# Reading a nanobody interface, mutation by mutation

The target is a DUF393 domain-containing protein from Spartinivicinus, and the binder is a 124-residue nanobody. All structures and binding effects described here are inferred by computation, not observed in experiments.

Target sequence: MDKIIIYYDAVCPSCQRDQQWFNHVIDKNKIEWCDINENKEALLKAGINPKEALTSLHIQLADGAIVNDIDAYIALLKLSPWLRVIAWVMNFKMIKHYLHIIYQKSVHERLKKSNRLP

Starting nanobody: QVQLQESGGGLVQAGDSLRLSCAASGRSISGYTVGWFRQAPGKEREFVAGIGRSGKETHYADFVKGRFTISRDNVKNTVYLQMNSLKPEDTAVYYCAAEEYFGGDWDEEEFDYWGQGTQVTVSS

This is the structural model for those sequences.
């Protein structure tokens, strides 16, 4: 398998905006988008809990591994030569931990406003 | 993060076999895609063989032509490169490399963690 599969929420406006941005900065030939709302079978086959797919970004790496949260963003940013440096910084243990906390708070507030909290 | 140490290199005759080992420390190798690369004197480092985390996804450079086999043993925290039917053209320093966020390309730029290398010399 030679593409990263991105499991995203196509109903979510901020997720659509992120998709457009990533499509602009990353070689489209390296990624494949999979809408979690239309592809429940694919989520289950990948071993992804549908509730968890709402609360963090999940991707399948080119070696078949599933990563989520900040790890997913690190993997995507590493696909761009210019953005790899940012990914490298994000992968420091303390920085990743802090980003995880911020990310989880942001996701929580977004789901609360849309009444989609699990 | 993960530290890698290659071993098993040496001087052999054409047609002989060698097994290279890449021992990981500091972290479990189970979380990484691993590749073997080699660099002959005066040449650019080139991909040899790679293996995904599960051990089922393997990839080989065209020049390998079935002579080399990559494998992993996560219990021993080690990745192996079995090299059979060695040719003088295989003379190089062999490096193992590991990547946590494999993006599908077997280029040296994809890999963040590198060993120091082990010399393999194949005489005629």
């Amino acid at each position: 398998m030679d593409k990263i599969i991105i499991y995203y929420d196509a109903v979510c406006p901020s997720c659509q905006r992120d998709q457009q941005w990533f499509n602009h900065v990353i070689d489209k030939n390296k990624i494949e988008w999979c809408d979690i709302n239309e592809n429940k079978e694919a989520l289950l086959k990948a071993g992804i809990n549908p509730k968890e797919a709402l609360t963090s970004l999940h991707i399948q790496l080119a070696d078949g591994a599933i990563v989520n949260d900040i790890d997913a963003y690190i993997a995507l940013l590493k696909l761009s030569p210019w953005l790899r440096v940012i990914a490298w910084v994000m992968n420091f243990k303390m920085i990743k931990h802090y980003l995880h906390i911020i990310y989880q708070k942001s996701v929580h507030e977004r789901l609360k406003k849309s009444n989609r909290l699990p | 993060q993960v530290q890698l140490q290659e071993s098993g290199g040496g001087l052999v005759q054409a047609g002989d076999s060698l097994r290279l080992s890449c021992a990981a420390s500091g972290r479990s190798i189970s979380g990484y895609t691993v590749g073997w690369f080699r660099q002959a004197p005066g040449k650019e480092r080139e991909f040899v063989a790679g293996i995904g985390r599960s051990g089922k996804e393997t990839h080989y450079a065209d020049f390998v032509k079935g002579r080399f086999t990559i494998s992993r043993d996560n219990v021993k925290n080690t990745v192996y490169l079995q090299m059979n039917s060695l040719k003088p053209e295989d003379t190089a320093v062999y490096y193992c490399a590991a990547e946590e966020y494999f993006g599908g390309d077997w280029d040296e730029e994809e890999f963040d963690y590198w060993g120091q290398g082990t010399q393999v010399t194949v005489s005629s």

Numbering runs sequentially along each chain and follows no antibody scheme. The nanobody sits mainly on its third binding loop, CDR3. There, Tyr101 lies against the target's helical residues Asp71, Ile74, Ala75, Lys78 and Asn91, and hydrogen-bonds to Asp71, Asn91 and Lys96. Binder Glu99, Asp105 and Asp112 form salt bridges with a basic patch comprising target Lys30, Lys78 and Arg84. Binder Thr33, Arg53 and Phe102 meet the target loop containing Ala62 and Asp63.

Each mutant is built from and compared with the current lead, the best design so far. Mutations are always in the binder.

## 1. Gly104→Ser

In the model, Gly104→Ser appears to compromise binding severely. This CDR3 glycine only grazes target Asp2 and Ala62, yet the mutant has no reliable placement on the target. Such faint contacts do not explain the loss; the loop may need glycine's small size or backbone freedom.

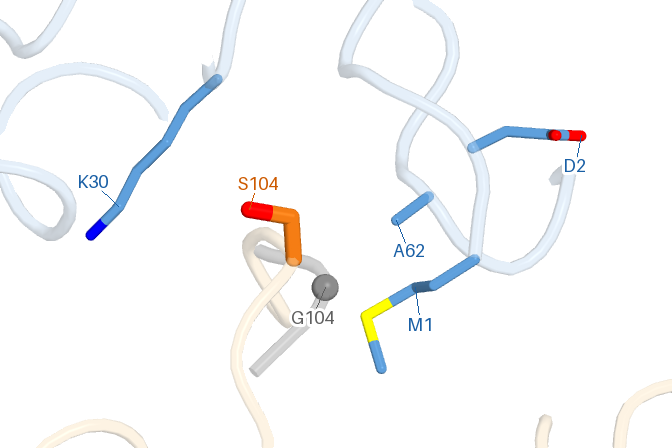
Gly104→Ser near target Asp2, Lys30 and Ala62, with the old side chain gray, the new one orange and target residues blue. Here and below, any dashes link polar atoms that lie close in one sampled model; the description keeps to bonds found in a majority of the models.

## 2. Arg53→Pro, Glu99→Ser, Tyr101→Ile, Glu110→Gly

The mutant with Arg53→Pro, Glu99→Ser, Tyr101→Ile and Glu110→Gly is one to drop, with far worse predicted binding. No convincing complex emerges. The mutations remove the charges that pair Arg53 with target Asp63 and Glu99 with target Lys78, along with Tyr101's hydroxyl and Glu110's light touch on target Arg84. Any of these could contribute.

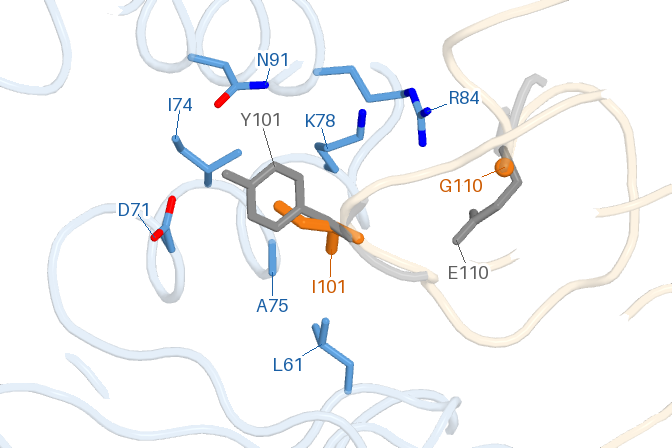
Tyr101→Ile and Glu110→Gly, superimposed on the earlier design's pose, with target Asp71, Ile74, Lys78, Arg84 and Asn91.

## 3. Phe102→Leu, Gly104→Gln

Together, Phe102→Leu and Gly104→Gln seem to diminish predicted affinity sharply. In the lead, Phe102 rests against target Ala62 and Asp63, with a backbone-to-backbone hydrogen bond to Ala62. The mutant cannot be placed with confidence. Losing Gly104 may be enough, as in mutant 1, so leucine's effect is unknown.

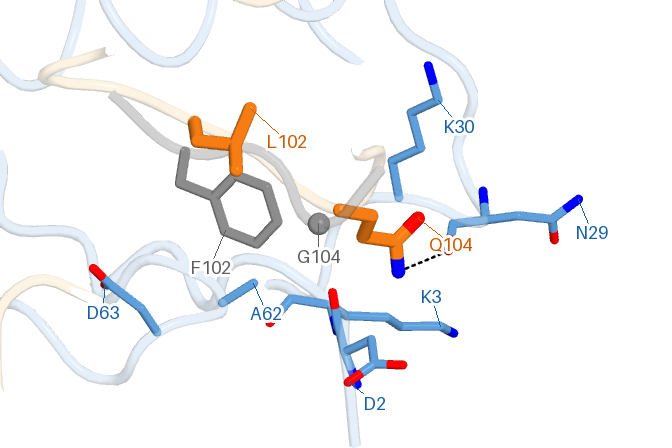
Phe102→Leu and Gly104→Gln with target Asp2, Lys30, Ala62 and Asp63.

## 4. Tyr101→Phe, Phe102→Tyr, Gly103→Ala, Tyr113→Arg

The binder with Tyr101→Phe, Phe102→Tyr, Gly103→Ala and Tyr113→Arg should bind much less avidly than the current lead. Its position on the target is unresolved. Gly103 and Tyr113 make only marginal contact in the lead, so the missing Tyr101 hydroxyl is a plausible cause, though it is not tested alone.

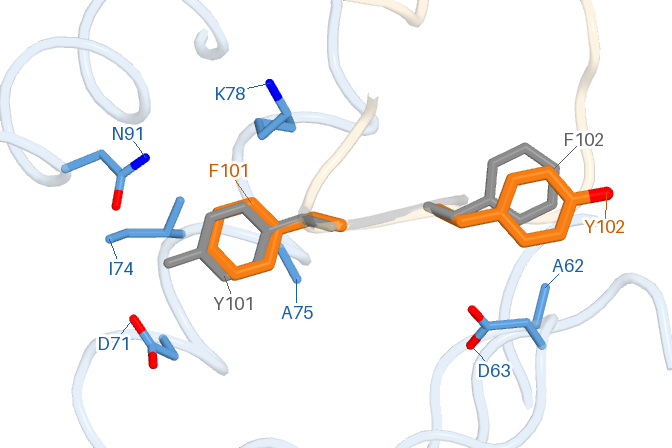
Tyr101→Phe and Phe102→Tyr with target Ala62, Asp63, Asp71 and Asn91.

## 5. Gly103→Pro, Glu109→Tyr

Once Gly103→Pro and Glu109→Tyr are made, the binder is expected to grip more loosely than the current lead. Beforehand, Gly103 skims target Asp2, Ile4, Ala62 and Leu79, and Glu109 shares a backbone hydrogen bond with target Arg84. Afterward there is no dependable pose. Proline may constrain the loop unfavorably, but the tyrosine could also be responsible.

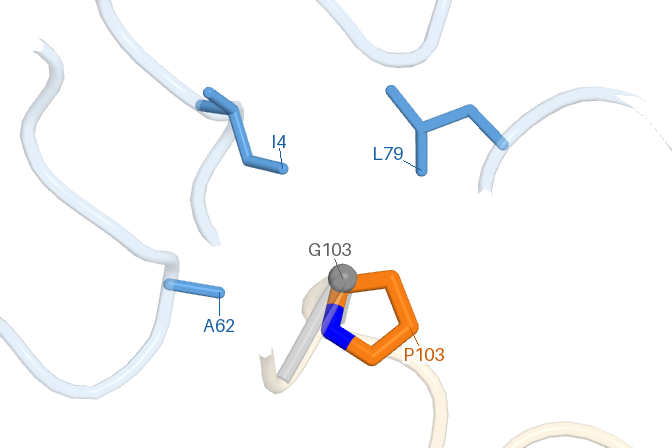
Gly103→Pro with target Ile4, Ala62 and Leu79.

## 6. Asp112→Glu

If Asp112→Glu is introduced, the predicted verdict is essentially no change. Aspartate pairs with target Lys78 and Arg84, while the longer glutamate pairs only with Lys78, suggesting that the Arg84 bridge adds little here. The starting design remains the lead.

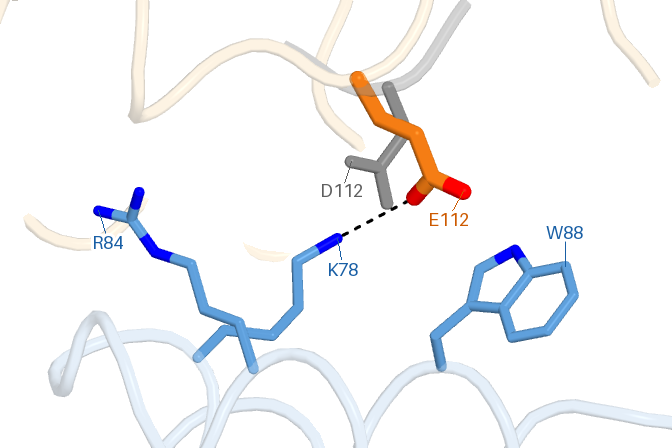
Asp112→Glu with target Lys78, Arg84 and Trp88.

## 7. Asp112→Trp

By computation, Asp112→Trp appears to boost binding, and this mutant becomes the current lead. The salt bridges give way to packing against target Ile74, Lys78, Ala87, Trp88 and Asn91. Covering this partly nonpolar helical surface with a broad ring probably repays the lost charge pairs.

Binder neighbors adjust too. Glu110 gains a salt bridge and a backbone hydrogen bond to target Lys78, Glu99 replaces Tyr101 in packing against that lysine, and Glu109 loses its backbone bond to target Arg84.

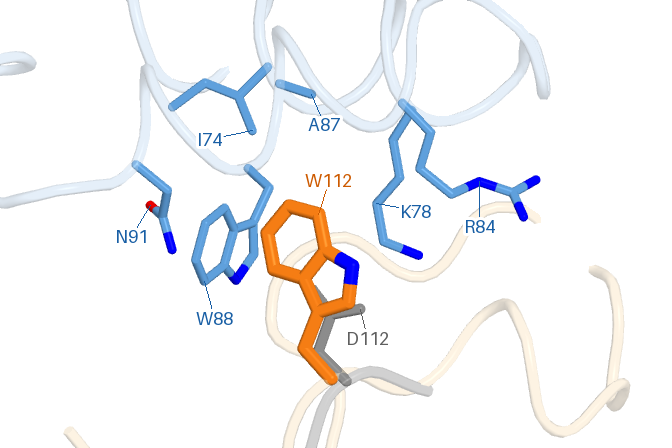
Asp112→Trp with target Ile74, Lys78, Arg84, Ala87, Trp88 and Asn91.

## 8. Thr33→Val, Gly103→Asn

The mutant with Thr33→Val and Gly103→Asn is a keeper: it is predicted to bind better and takes the lead. In CDR1, valine trades threonine's hydrogen bond to target Asp63 for packing, while binder Arg53 gains a backbone hydrogen bond to that aspartate. Asn103 settles against target Leu79, which glycine hardly reaches, and binder Glu99 loses its packing on target Lys78. Either mutation could supply the gain.

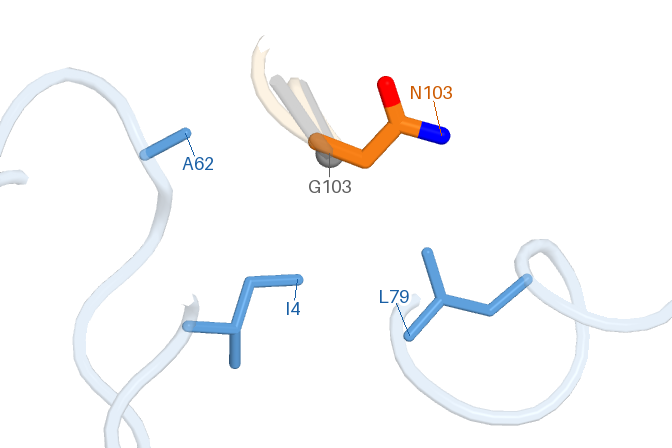
Gly103→Asn with target Ile4, Ala62 and Leu79.

## 9. Val33→Asn, Gly52→Lys, Tyr101→Gln, Trp112→Leu

Combining Val33→Asn, Gly52→Lys, Tyr101→Gln and Trp112→Leu seems to diminish modelled affinity greatly. No trustworthy pose remains. The Tyr101 and Trp112 rings that cover the target's helices are gone, and positions 33 and 52, both beside target Asp63, change at the same time, so the causes cannot be separated.

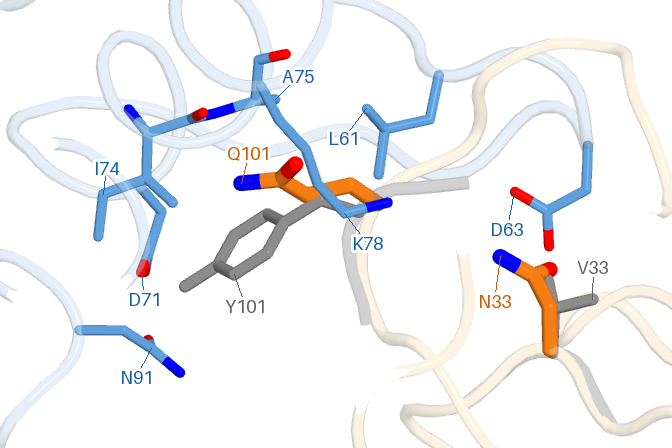
Tyr101→Gln and Val33→Asn, superimposed on the earlier design's pose, with target Asp63, Asp71, Ile74 and Asn91.

## 10. Arg53→Tyr

The binder with Arg53→Tyr should bind far less avidly than the current lead, according to the model. At this CDR2 position, tyrosine preserves the backbone hydrogen bond to target Asp63 and the packing against Asp63 and Ala65, but cannot form the salt bridge. Binder Val33 also loses its hold on Asp63, while Glu99 regains packing on target Lys78. Arginine's positive charge probably matters more than its bulk.

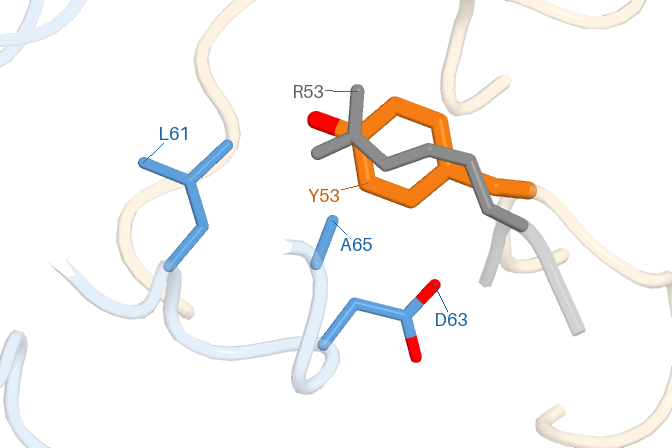
Arg53→Tyr with target Leu61, Asp63 and Ala65.

## 11. Tyr101→Leu, Asp105→Trp

With Tyr101→Leu and Asp105→Trp in place, the predicted grip is much looser than the current lead's. Leucine still touches target Asp71, Ile74 and Ala75 and adds a backbone hydrogen bond to Lys78, but tyrosine's bonds to Asp71, Asn91 and Lys96 vanish. Trp105 leans on target Lys30 without aspartate's salt bridge. Binder Val33, Arg53 and Phe102 also lose contacts with the target loop, suggesting that the disturbance spreads.

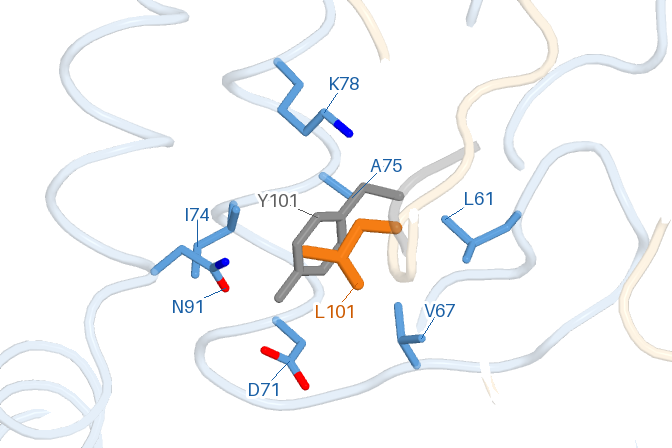
Tyr101→Leu with target Asp71, Ile74, Ala75, Lys78 and Asn91.

## 12. Gly31→Thr, Glu57→Pro, Glu100→Tyr, Glu110→Trp

If Gly31→Thr, Glu57→Pro, Glu100→Tyr and Glu110→Trp are introduced, the computed verdict is improvement, and all four pass into the new lead. Position 31 makes no lasting contact before or after. Pro57 rests against target Asp63, which glutamate only brushes. Tyr100 removes a negative charge near target Asp71 and packs against target Val67.

Trp110 gives up salt bridges to target Lys78 and Arg84, keeps the backbone bond to Lys78, and spreads over Lys30, Leu79 and Arg84. Binder Tyr101 loses its packing on target Asn91. Reduced repulsion and added packing are both plausible benefits, but no single mutation can take the credit.

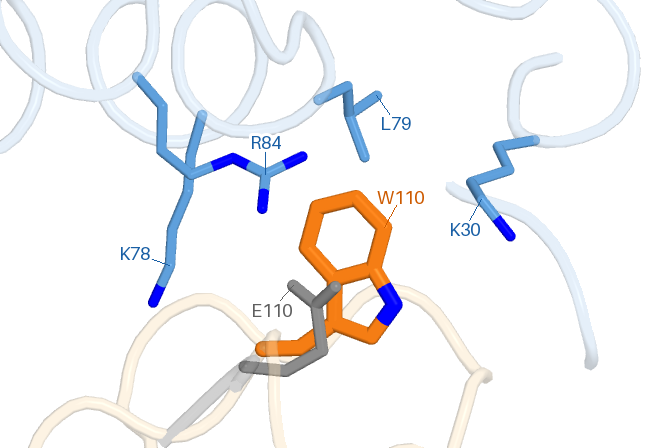
Glu110→Trp with target Lys30, Lys78, Leu79 and Arg84.

## 13. Phe102→Tyr, Trp112→Asp

In the model, Phe102→Tyr with Trp112→Asp appears to compromise binding. Tyr102 reproduces phenylalanine's contacts with target Ala62 and Asp63. Asp112 exchanges broad packing for a salt bridge to target Lys78, making it the likelier cause. Binder Tyr101, Trp110 and Tyr113 lose hydrogen bonds to target Lys96, Lys78 and Asn91, respectively, although Tyr101 regains packing on Lys78.

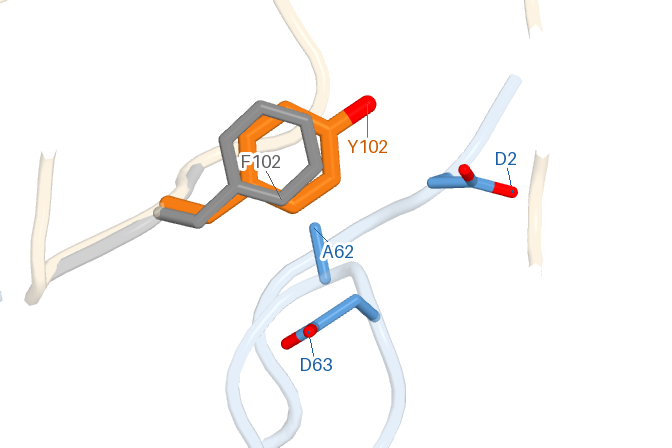
Phe102→Tyr with target Asp2, Ala62 and Asp63.

## 14. Gly104→Thr, Asp105→Gly, Glu109→Asp, Tyr113→Asp

The mutant with Gly104→Thr, Asp105→Gly, Glu109→Asp and Tyr113→Asp is dropped, as it is predicted to bind far worse. Thr104, like glycine, scarcely meets the target. The other mutations erase the lead's salt bridges from Asp105 to target Lys30 and from Glu109 to target Arg84, plus Tyr113's hydrogen bond to target Asn91. Binder Trp110 gains packing on target Lys78, but Val33, Arg53 and Pro57 lose contacts with target Asp63. The damage may be cumulative.

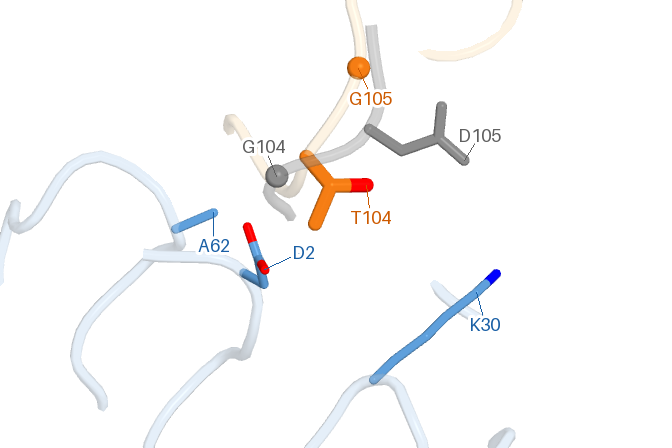
Gly104→Thr and Asp105→Gly with target Asp2, Lys30 and Ala62.

## 15. Trp112→Asp

Trp112→Asp alone seems to diminish predicted affinity. A salt bridge to target Lys78 again replaces the ring's packing, and the same neighboring hydrogen bonds disappear as in mutant 13. This reversal is therefore enough to account for that result without Phe102→Tyr. Tryptophan may help position its neighbors as well as cover the helices.

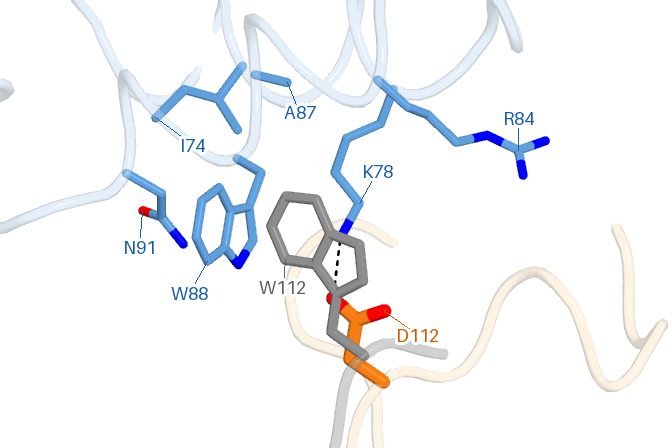
Trp112→Asp with target Ile74, Lys78, Arg84, Ala87, Trp88 and Asn91.

## 16. Tyr101→His, Tyr113→Gly

The binder with Tyr101→His and Tyr113→Gly is expected to bind less avidly than the current lead, which stays in place. Histidine keeps the packing on target Asp71, Ile74 and Ala75 and the hydrogen bond to Asp71. It loses the bonds to Asn91 and Lys96, perhaps because it is shorter. Gly113 also forfeits a bond to target Asn91, so both mutations may contribute.

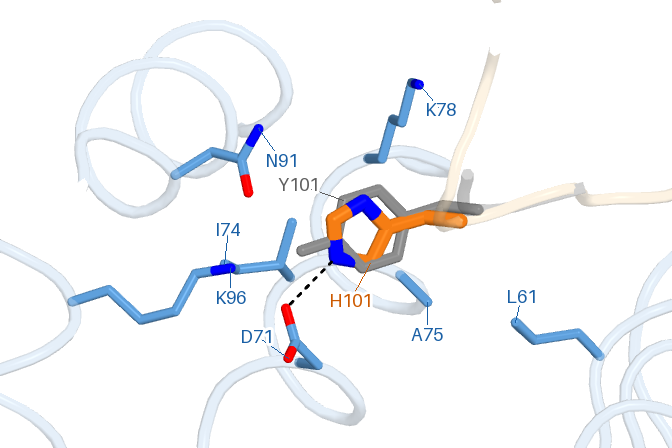
Tyr101→His with target Asp71, Ile74, Ala75, Asn91 and Lys96.

## The final design

Mutant 12 is the best design overall. It carries Asp112→Trp from mutant 7, Thr33→Val and Gly103→Asn from mutant 8, and its own Gly31→Thr, Glu57→Pro, Glu100→Tyr and Glu110→Trp. It is predicted to bind far better than the start, with a confidently modelled interface.

Final sequence: QVQLQESGGGLVQAGDSLRLSCAASGRSISTYVVGWFRQAPGKEREFVAGIGRSGKPTHYADFVKGRFTISRDNVKNTVYLQMNSLKPEDTAVYYCAAEYYFNGDWDEEWFWYWGQGTQVTVSS

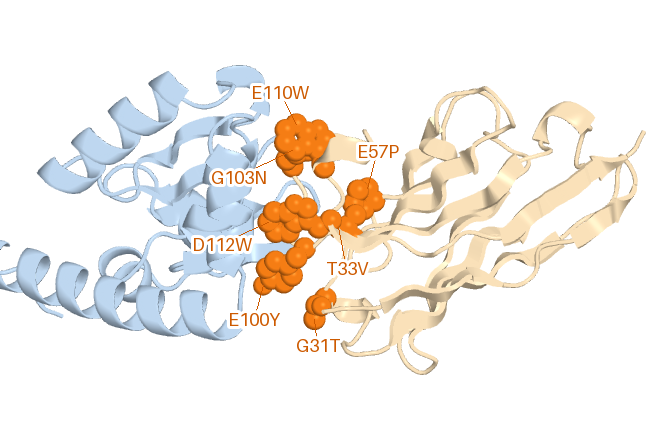
The whole final complex, with the target pale blue, the binder pale orange and side chains that differ from the start as orange spheres.

## What this target wants

On the target's helices, the predictions favor large aromatic side chains from CDR3. Trp112 has the clearest support, outperforming aspartate in both directions of exchange. Tyr101 combines packing with hydrogen bonds to target Asp71, Asn91 and Lys96, and every mutant replacing it fares worse, though always alongside other mutations.

At target Asp63, the predictions favor a positive partner, binder Arg53, with Val33, Pro57 and Phe102 packed nearby. Binder Val33, Pro57, Tyr100, Asn103 and Trp110 are supported only as parts of combinations. The best design also retains acidic Glu99, Asp105 and Glu109 opposite target Lys78, Lys30 and Arg84, and Tyr113 bonded to target Asn91.

The predictions argue against replacing binder Gly104, removing the charge at 53, shrinking Trp112 or giving up the hydroxyl at 101. More tentatively, they disfavor acidic side chains beside target Asp63 and Asp71.